Reading the interface between a minibinder and a PaaI family thioesterase

The starting design is a 94-residue minibinder that lays its first helix and first strand against a PaaI family thioesterase from an uncultured Christiangramia species. All structures and binding outcomes here are computed, not measured.

Target: MYNFGFSVQPVRVLLPYREELVRDIRRSRWHGGVIDLIMDSVGGMVGIANFNSKEYKSATIDLRIHYLQGVKAFDLIVEGNLVHLGNRLMVTSMQAFQEGQLVAEGKVVYNIIKSKS

Starting design: DLELLARALRFAEEVAKKIIEEIRKRPGDRPRVSLFIKIDFTDVDDDDREAKMRFTVIVSLDDGSYRLDAAVTFDLDDDDIEFEFIYIEEKEKQ

Folding the sequences together gives this model.
Amino acid sequence: MYNFGFSVQPVRVLLPYREELVRDIRRSRWHGGVIDLIMDSVGGMVGIANFNSKEYKSATIDLRIHYLQGVKAFDLIVEGNLVHLGNRLMVTSMQAFQEGQLVAEGKVVYNIIKSKS
Amino acid sequence: DLELLARALRFAEEVAKKIIEEIRKRPGDRPRVSLFIKIDFTDVDDDDREAKMRFTVIVSLDDGSYRLDAAVTFDLDDDDIEFEFIYIEEKEKQ
Repeated sequence: MYNFGFSVQPVRVLLPYREELVRDIRRSRWHGGVIDLIMDSVGGMVGIANFNSKEYKSATIDLRIHYLQGVKAFDLIVEGNLVHLGNRLMVTSMQAFQEGQLVAEGKVVYNIIKSKS
Repeated sequence: DLELLARALRFAEEVAKKIIEEIRKRPGDRPRVSLFIKIDFTDVDDDDREAKMRFTVIVSLDDGSYRLDAAVTFDLDDDDIEFEFIYIEEKEKQ
């Protein structure tokens, strides 16, 4: 177990809705892959705080996302939390919100690999 | 464009990493830490593959918080990042 005695959670990313962002994509709504991209990034950020990246690295083993509602033309908030930190695995959970409603949830599993002996 | 978003997220990750590394240097303390990141695309030019954005990064601790605001322009074609400003603020609890 290689904790430094603190954990970073929650990690929240707010992406304000801007018409300029969606002008070329689906007119007044977010691209379907936006949530996937943000959730993977949020999971990585949880990892940065919970192990020493100079001595260890992580690789995504599994990303699962359940879309509960269509993503709409509102601000998007993705929140990530640590579920489990073991010697070889880290599990994070993610929730995406718009206007206070849960629109997607996900879980990311990372393999933790020692970079040097 | 997802490419612009991916670039913005990677930049935010690097900023968060640097702040967390500085917090790890603090002696003896084991605070709970929460991280808030706002990525606000203030001007997007899809034809030029360029975006202006404002980052807000807030790291909250039991005994205070750190806030970083940055205004950044990046261009996907040149893979360049230009800073207009960076502002850092630290607040402590009584």

The binder's helix covers a largely nonpolar surface that includes target Val34, Leu37, Ile38, Met45 and Ile48. Its strand pairs, backbone to backbone, with the target from Ser7 to Leu14. Each new design is made from the working design, the best so far, and compared with it.

We begin with K17F/I37L/I39Q. Binder Lys17 rests against target Ile48, while Ile37 and Ile39 pair with the target strand, the former covering target Val13 and Met45 and the latter Leu15. These substitutions make for a far worse predicted binder, with no reliable placement on the target. Losing two strand-favoring isoleucines may contribute, but the changes cannot be separated.

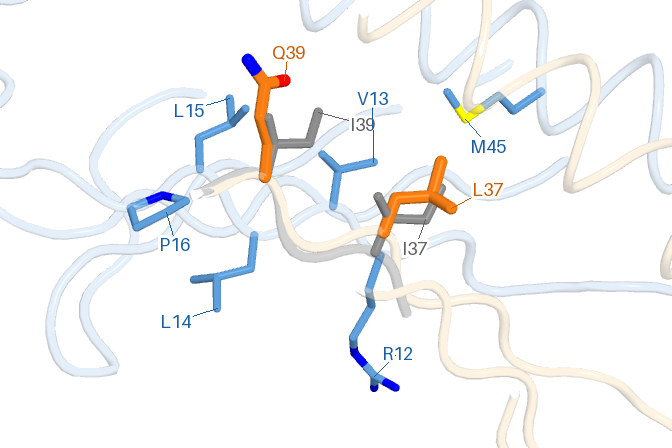
I37L and I39Q near target Val13, Leu14, Leu15 and Met45, with old side chains gray, new ones orange and target residues blue. Here and below, any dashes link polar atoms that lie close in one sampled model; some don't hold up in repeat predictions, and the text doesn't count them.

Next is D1S/V33A/S34E. Binder Asp1 and Ser34 only graze the target, while Val33 meets target Phe6 and Val8. This binder should, by prediction, bind more avidly, and it becomes the working design. Ser1 makes a backbone hydrogen bond with target Glu20, Ala33 keeps the valine's contacts, and Glu34 reaches target Pro10 and forms a salt bridge with Arg12. Pairing opposite charges may help, although no substitution is tested alone.

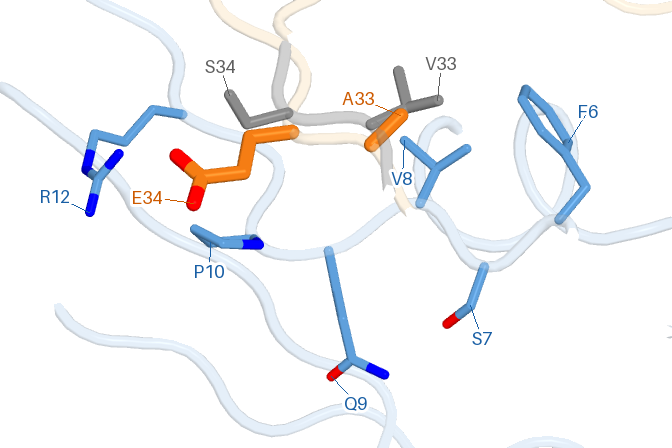
V33A and S34E beside target Phe6, Val8, Pro10 and Arg12.

In R24I/E34S/I37T, binder Arg24 starts out hydrogen bonded to the backbone of target Ala49 and Phe51, Glu34 paired with target Arg12, and Ile37 against target Met45. Predicted binding is about the same. Those side-chain interactions go, but Ile24 meets target Phe6 and Ala49, binder Leu35 takes up Met45, and binder Asp40 pairs with target Arg18. Such compensation could explain why the Glu34 salt bridge is dispensable here.

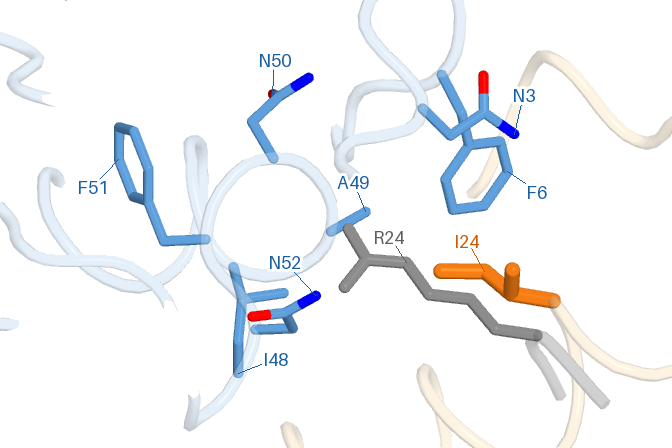
R24I near target Phe6, Ala49 and Phe51.

Consider P31W/F41M/T42D. Binder Pro31 and Thr42 hardly reach the target, whereas Phe41 lies against target Leu15 and Leu21. Computed affinity seems unchanged. Trp31 adds backbone bonds to target Gly5 and Ser7 and covers Phe6 and Val8, while Met41 gives up Leu15 and Asp42 makes no lasting contact. Gains and losses may cancel.

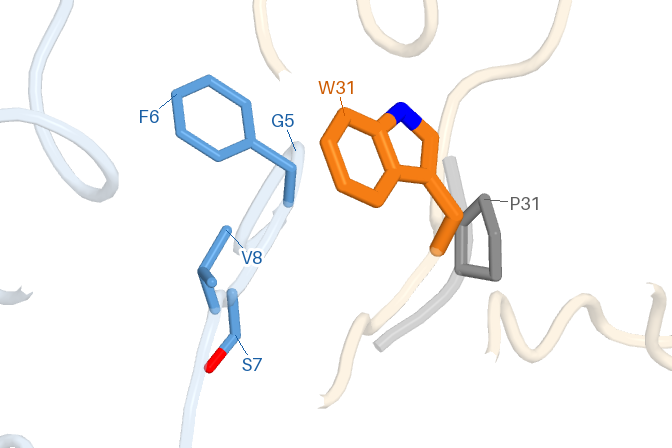
P31W beside target Gly5, Phe6, Ser7 and Val8.

A12D/K38Y changes binder Ala12, which brushes target Met45, and Lys38, which lies over target Leu14 and Pro16. The pair makes for a worse predicted binder. Tyr38 keeps both neighbors, but Asp12 has no steady partner, and binder Leu2 and Leu5 lose some contacts. A charge so near a nonpolar patch may unsettle the helix.

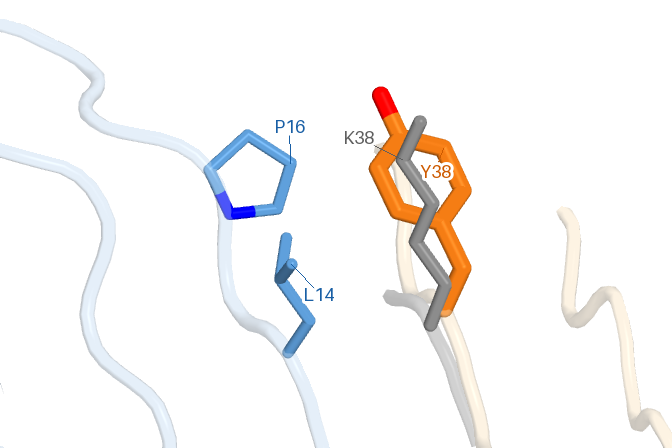
K38Y over target Leu14 and Pro16.

Now take E13Q/K17R/L35K. Binder Glu13 hydrogen bonds to target Ser41 and touches Met45, Lys17 meets target Ile48, and Leu35 sits against target Val11. This design is expected to bind far less avidly, and no dependable complex emerges. Burying a lysine in place of Leu35 is a plausible cause, though Lys17 has now been replaced in both designs that lose their placement.

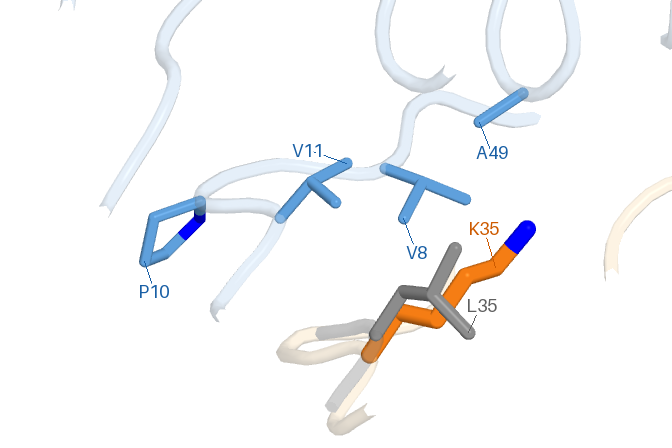
L35K among target Val8, Pro10, Val11 and Ala49.

E21M/L35M changes binder Glu21, which has no regular target contact, and again the leucine against target Val11. With these in place, modelled binding is about the same. Met21 stays clear of the target, and Met35 preserves both the strand pairing and the Val11 contact. A flexible nonpolar side chain apparently does the leucine's job.

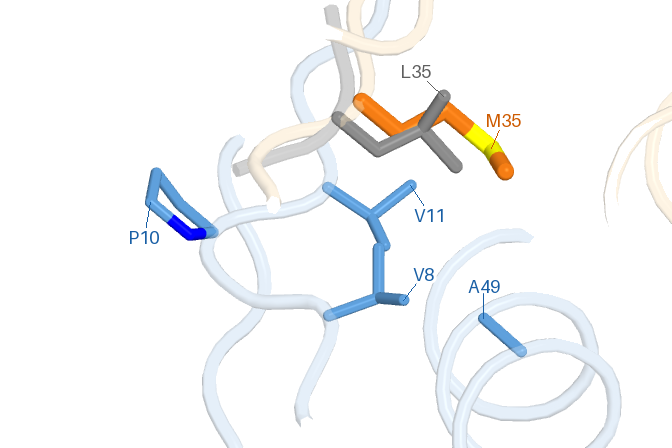
L35M among target Val8, Pro10, Val11 and Ala49.

In P31A/F85I, binder Pro31 sits loosely beside target Gly5 to Ser7, and Phe85 is outside the interface. Predicted affinity is higher, so this becomes the working design. Ala31 forms a backbone bond with target Ser7, binder Arg32 settles against target Gln9, and Ile85 still makes no contact. Removing proline frees a backbone NH, which may extend the pairing. Yet Trp31 also bonded to Ser7 without a net gain, and Ile85 could act through the binder's fold.

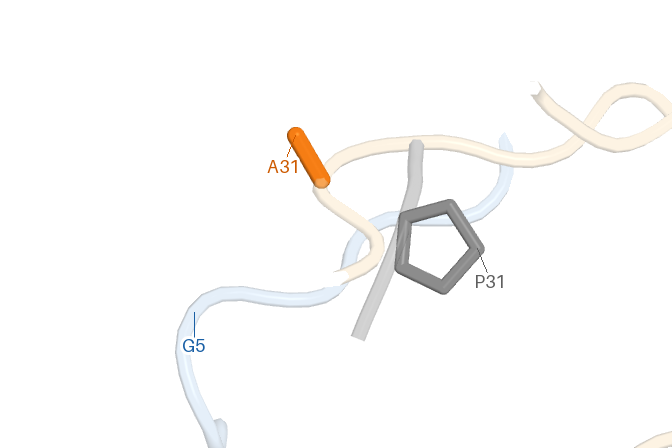
P31A near target Gly5.

L2M/K18E/D43P replaces binder Leu2, which touches target Val34 and Leu37, and two residues without steady contacts. The result is a worse predicted binder. Met2 keeps the same partners, Glu18 has none, and Pro43 meets target Glu20, while binder Phe41 loses target Leu15. Proline may distort the end of the strand.

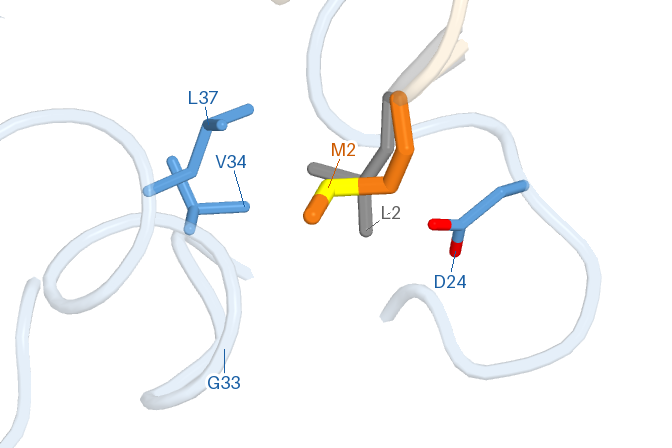
L2M near target Gly33, Val34 and Leu37.

With A6V/I23R we change binder Ala6, against target Leu37, and Ile23, against target Phe6. The computed complex suggests less avid binding. Val6 retains its contact, but Arg23 leaves Phe6, and binder Leu5 and Phe41 both lose target Leu15. Either valine's poorer fit in a helix or the lost nonpolar contact could be responsible.

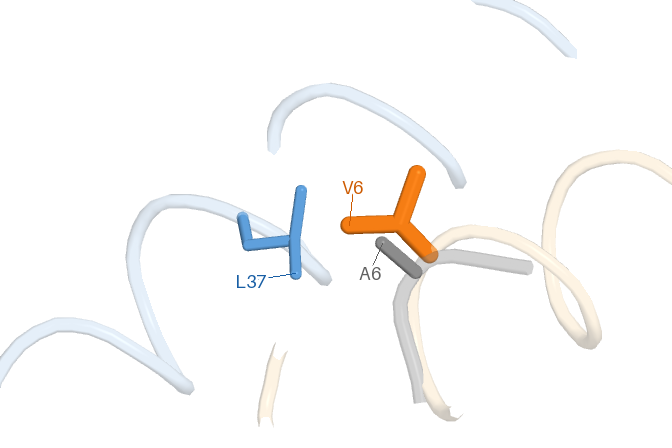
A6V against target Leu37.

In R24F/A31N, binder Arg24 touches target Phe6 and bonds to the Ala49 backbone, and Ala31 pairs with target Ser7. Predicted binding stays about level. Phe24 lies against target Asn3 and Phe6, and Asn31 keeps the backbone bond. As with Ile24, nonpolar contact seems able to stand in for the arginine's hydrogen bonding.

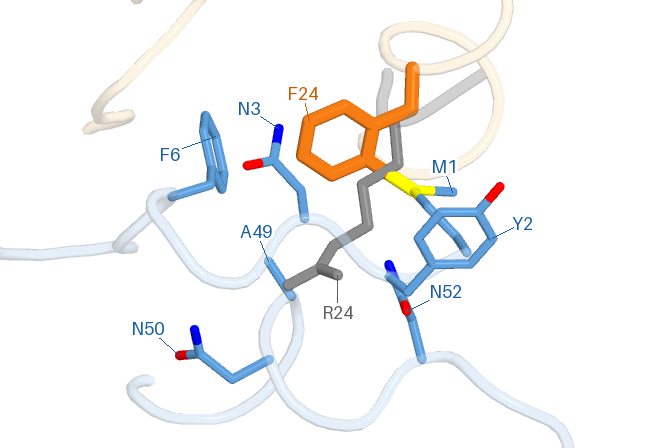
R24F near target Asn3, Phe6 and Ala49.

A31R/D40I again changes the binder residue paired with target Ser7, along with Asp40, which touches target Pro16. Modelled affinity is lower. Both new residues keep those contacts, but binder Lys38 loses Pro16 and Phe41 loses target Leu15. The strand may sit less well at that end, though the contacts offer no clear cause.

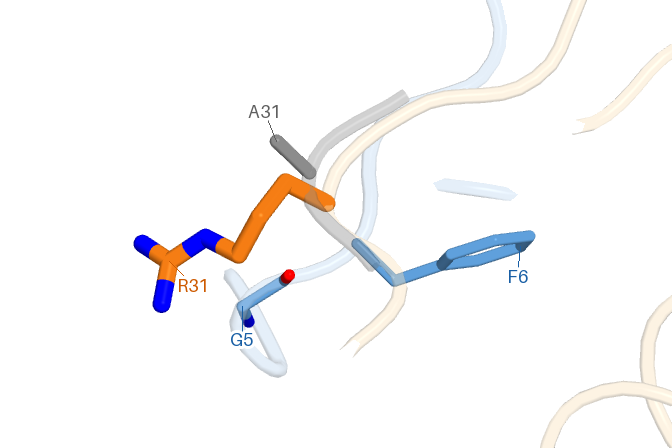
A31R near target Gly5 and Phe6.

Next comes L2I/R32H/L35T. Binder Leu2 covers target Val34 and Leu37, Arg32 lies along target Gln9 and bonds to its backbone, and Leu35 meets target Val11. These make for a worse predicted binder. Ile2 only skims the surface, His32 keeps the bond but loses the packing, and Thr35 still reaches Val11. Looser packing may add up, with threonine filling less space than leucine or methionine.

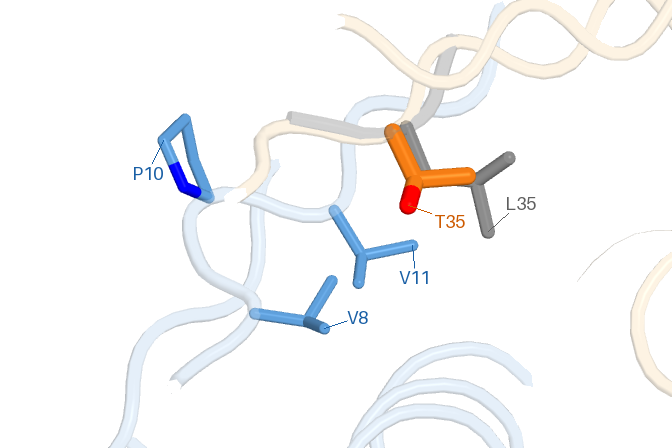
L35T near target Val8, Pro10 and Val11.

R32Y/K38F/D45W replaces binder Arg32 at target Gln9, Lys38 over target Leu14 and Pro16, and the noncontacting Asp45. This binder is expected to bind less avidly. Tyr32 loses Gln9, Phe38 retains only Leu14, and Trp45 finds no partner. Long, flexible side chains may suit these strand positions better than rings.

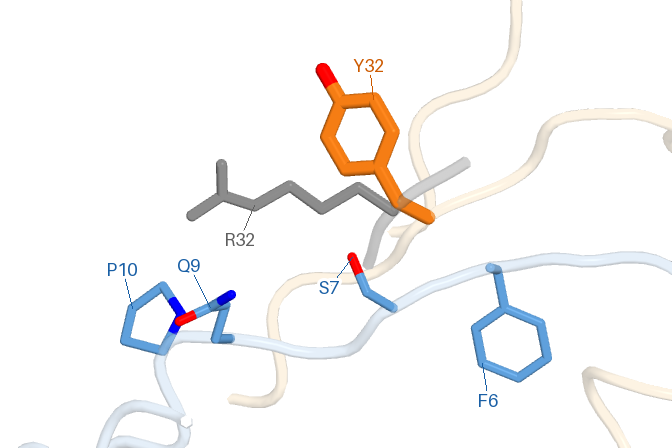
R32Y near target Phe6, Ser7 and Gln9.

In A12L/E13Y/A33S, binder Ala12 grazes target Met45, Glu13 meets target Ser41 and Met45, and Ala33 touches target Phe6. Computed binding is far weaker. Leu12 adds little, Tyr13 trades Ser41 for target Gly44 and Ile48, and Ser33 keeps its pairing while touching Phe6 and target Val8. Binder Ala31 loses its bond to target Ser7. Added bulk may displace the helix, or serine's hydroxyl may be poorly suited to its nonpolar neighbors.

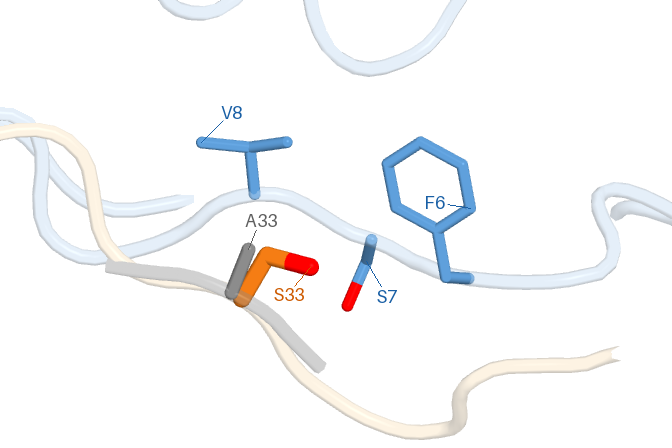
A33S beside target Phe6, Ser7 and Val8.

L5Q/E13K/F36E changes binder Leu5, against target Leu15, Leu37 and Ile38, Glu13, bonded to target Ser41, and Phe36, over target Leu14. Predicted affinity appears unchanged. Gln5 and Glu36 make only glancing contacts, while Lys13 lies along target Met45 and Ile48. The contacts do not explain this tolerance, but they show that the Ser41 bond is not essential.

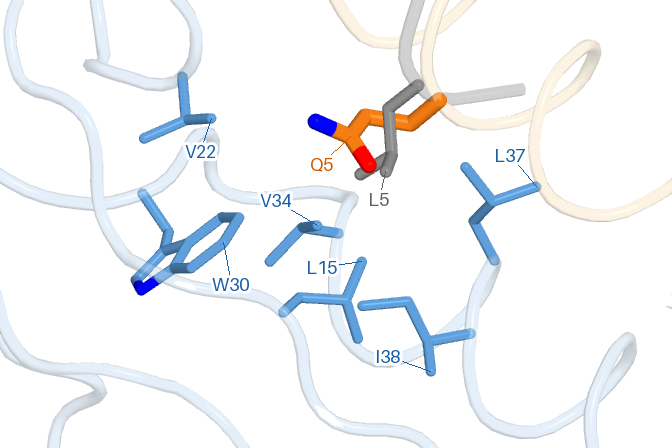
L5Q near target Leu15, Leu37 and Ile38.

Turn to L9F/R32L/F36W. Binder Leu9 nestles among target Leu37, Ile38 and Ser41, Arg32 holds target Gln9, and Phe36 covers target Leu14. The result is a far worse predicted binder. Phe9 exchanges Leu37 for target Val13, Leu32 turns to target Val8, and Trp36 moves to target Arg12 and Ile77. A ring at position 9 may crowd the helix, and the Gln9 contact is again lost.

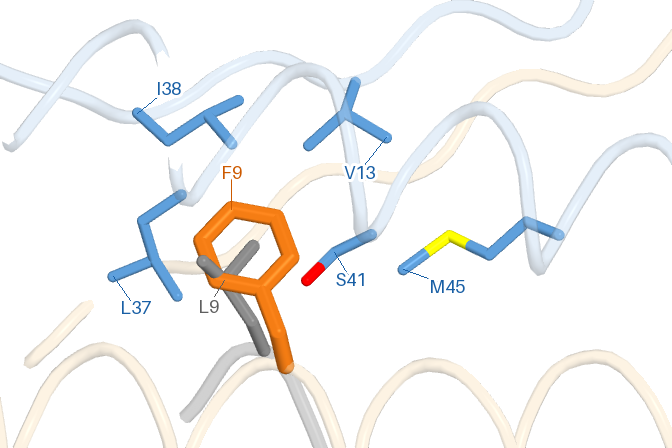
L9F among target Val13, Leu37, Ile38 and Ser41.

In L2Q/I37K/D48N, binder Leu2 touches target Val34 and Leu37, Ile37 touches target Met45, and Asp48 has no steady partner. Prediction suggests less avid binding. Gln2 gives up Leu37 and bonds to target His31, Lys37 keeps its pairing but shifts to target Val13, and Asn48 remains free. Since threonine was tolerated at 37, a charge in these nonpolar surroundings is a likelier problem than losing Met45.

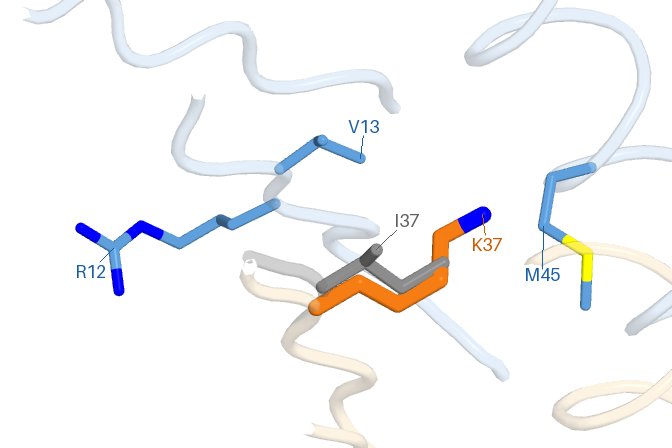
I37K near target Arg12, Val13 and Met45.

L2M/F36D/D48V revisits binder Leu2 at target Val34 and Leu37, Phe36 at target Leu14, and the free Asp48. Modelled binding is about the same. Met2 meets target Gly33 and Val34, Asp36 forms a salt bridge with target Arg12, and Val48 touches target Glu20. Position 36 evidently accepts an acid, and Met2 looks less likely to explain the earlier decline with L2M/K18E/D43P.

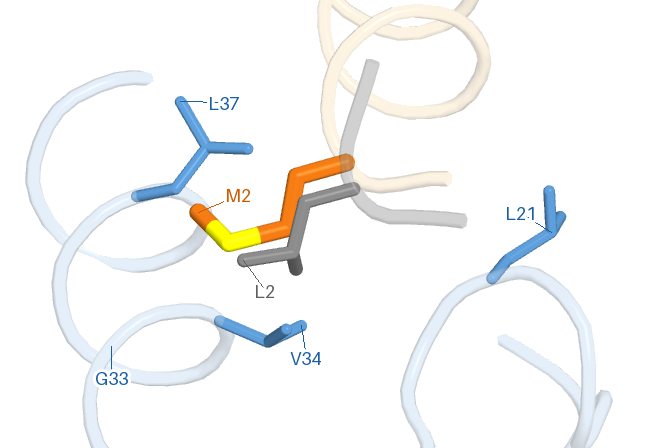
L2M near target Leu21, Gly33, Val34 and Leu37.

The best design overall carries D1S/V33A/S34E and P31A/F85I. It has a confidently modelled interface and is predicted to bind better than the start.

Final design: SLELLARALRFAEEVAKKIIEEIRKRPGDRARAELFIKIDFTDVDDDDREAKMRFTVIVSLDDGSYRLDAAVTFDLDDDDIEFEIIYIEEKEKQ

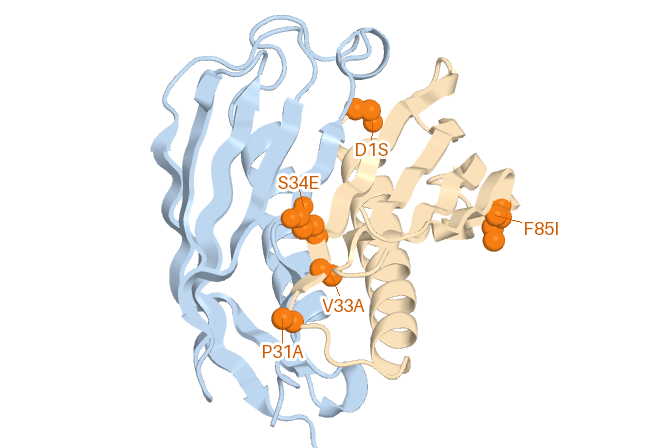
The final complex, with the target pale blue, the binder pale orange and side chains that differ from the start as orange spheres.

What does this target want? Because substitutions came in groups, the lessons for single positions are inferences. The predictions favor a binder strand paired with target Ser7 to Leu14 through positions 31, 33, 35, 37 and 39. They favor alanine at 31 and 33, leucine or methionine at 35, and uncharged, branched residues at 37 and 39, as in the original isoleucines. Arg32 and Lys38 are worth keeping, since every design replacing either fares worse. An acid at 34 or 36 can reach target Arg12, but that salt bridge appears optional.

On the binder's helix, the predictions favor leucine or methionine at 2, Ala6 and Leu9 against target Leu37 and its neighbors, a small residue at 12, Lys17 against target Ile48, and Ile23 against target Phe6. Binder positions 5, 24 and 36 are more forgiving, and 13 accepts glutamate or lysine. The changes to avoid are lysine at 35 or 37, aromatic rings at 9, 13, 32 or 38, and proline near either end of the pairing strand.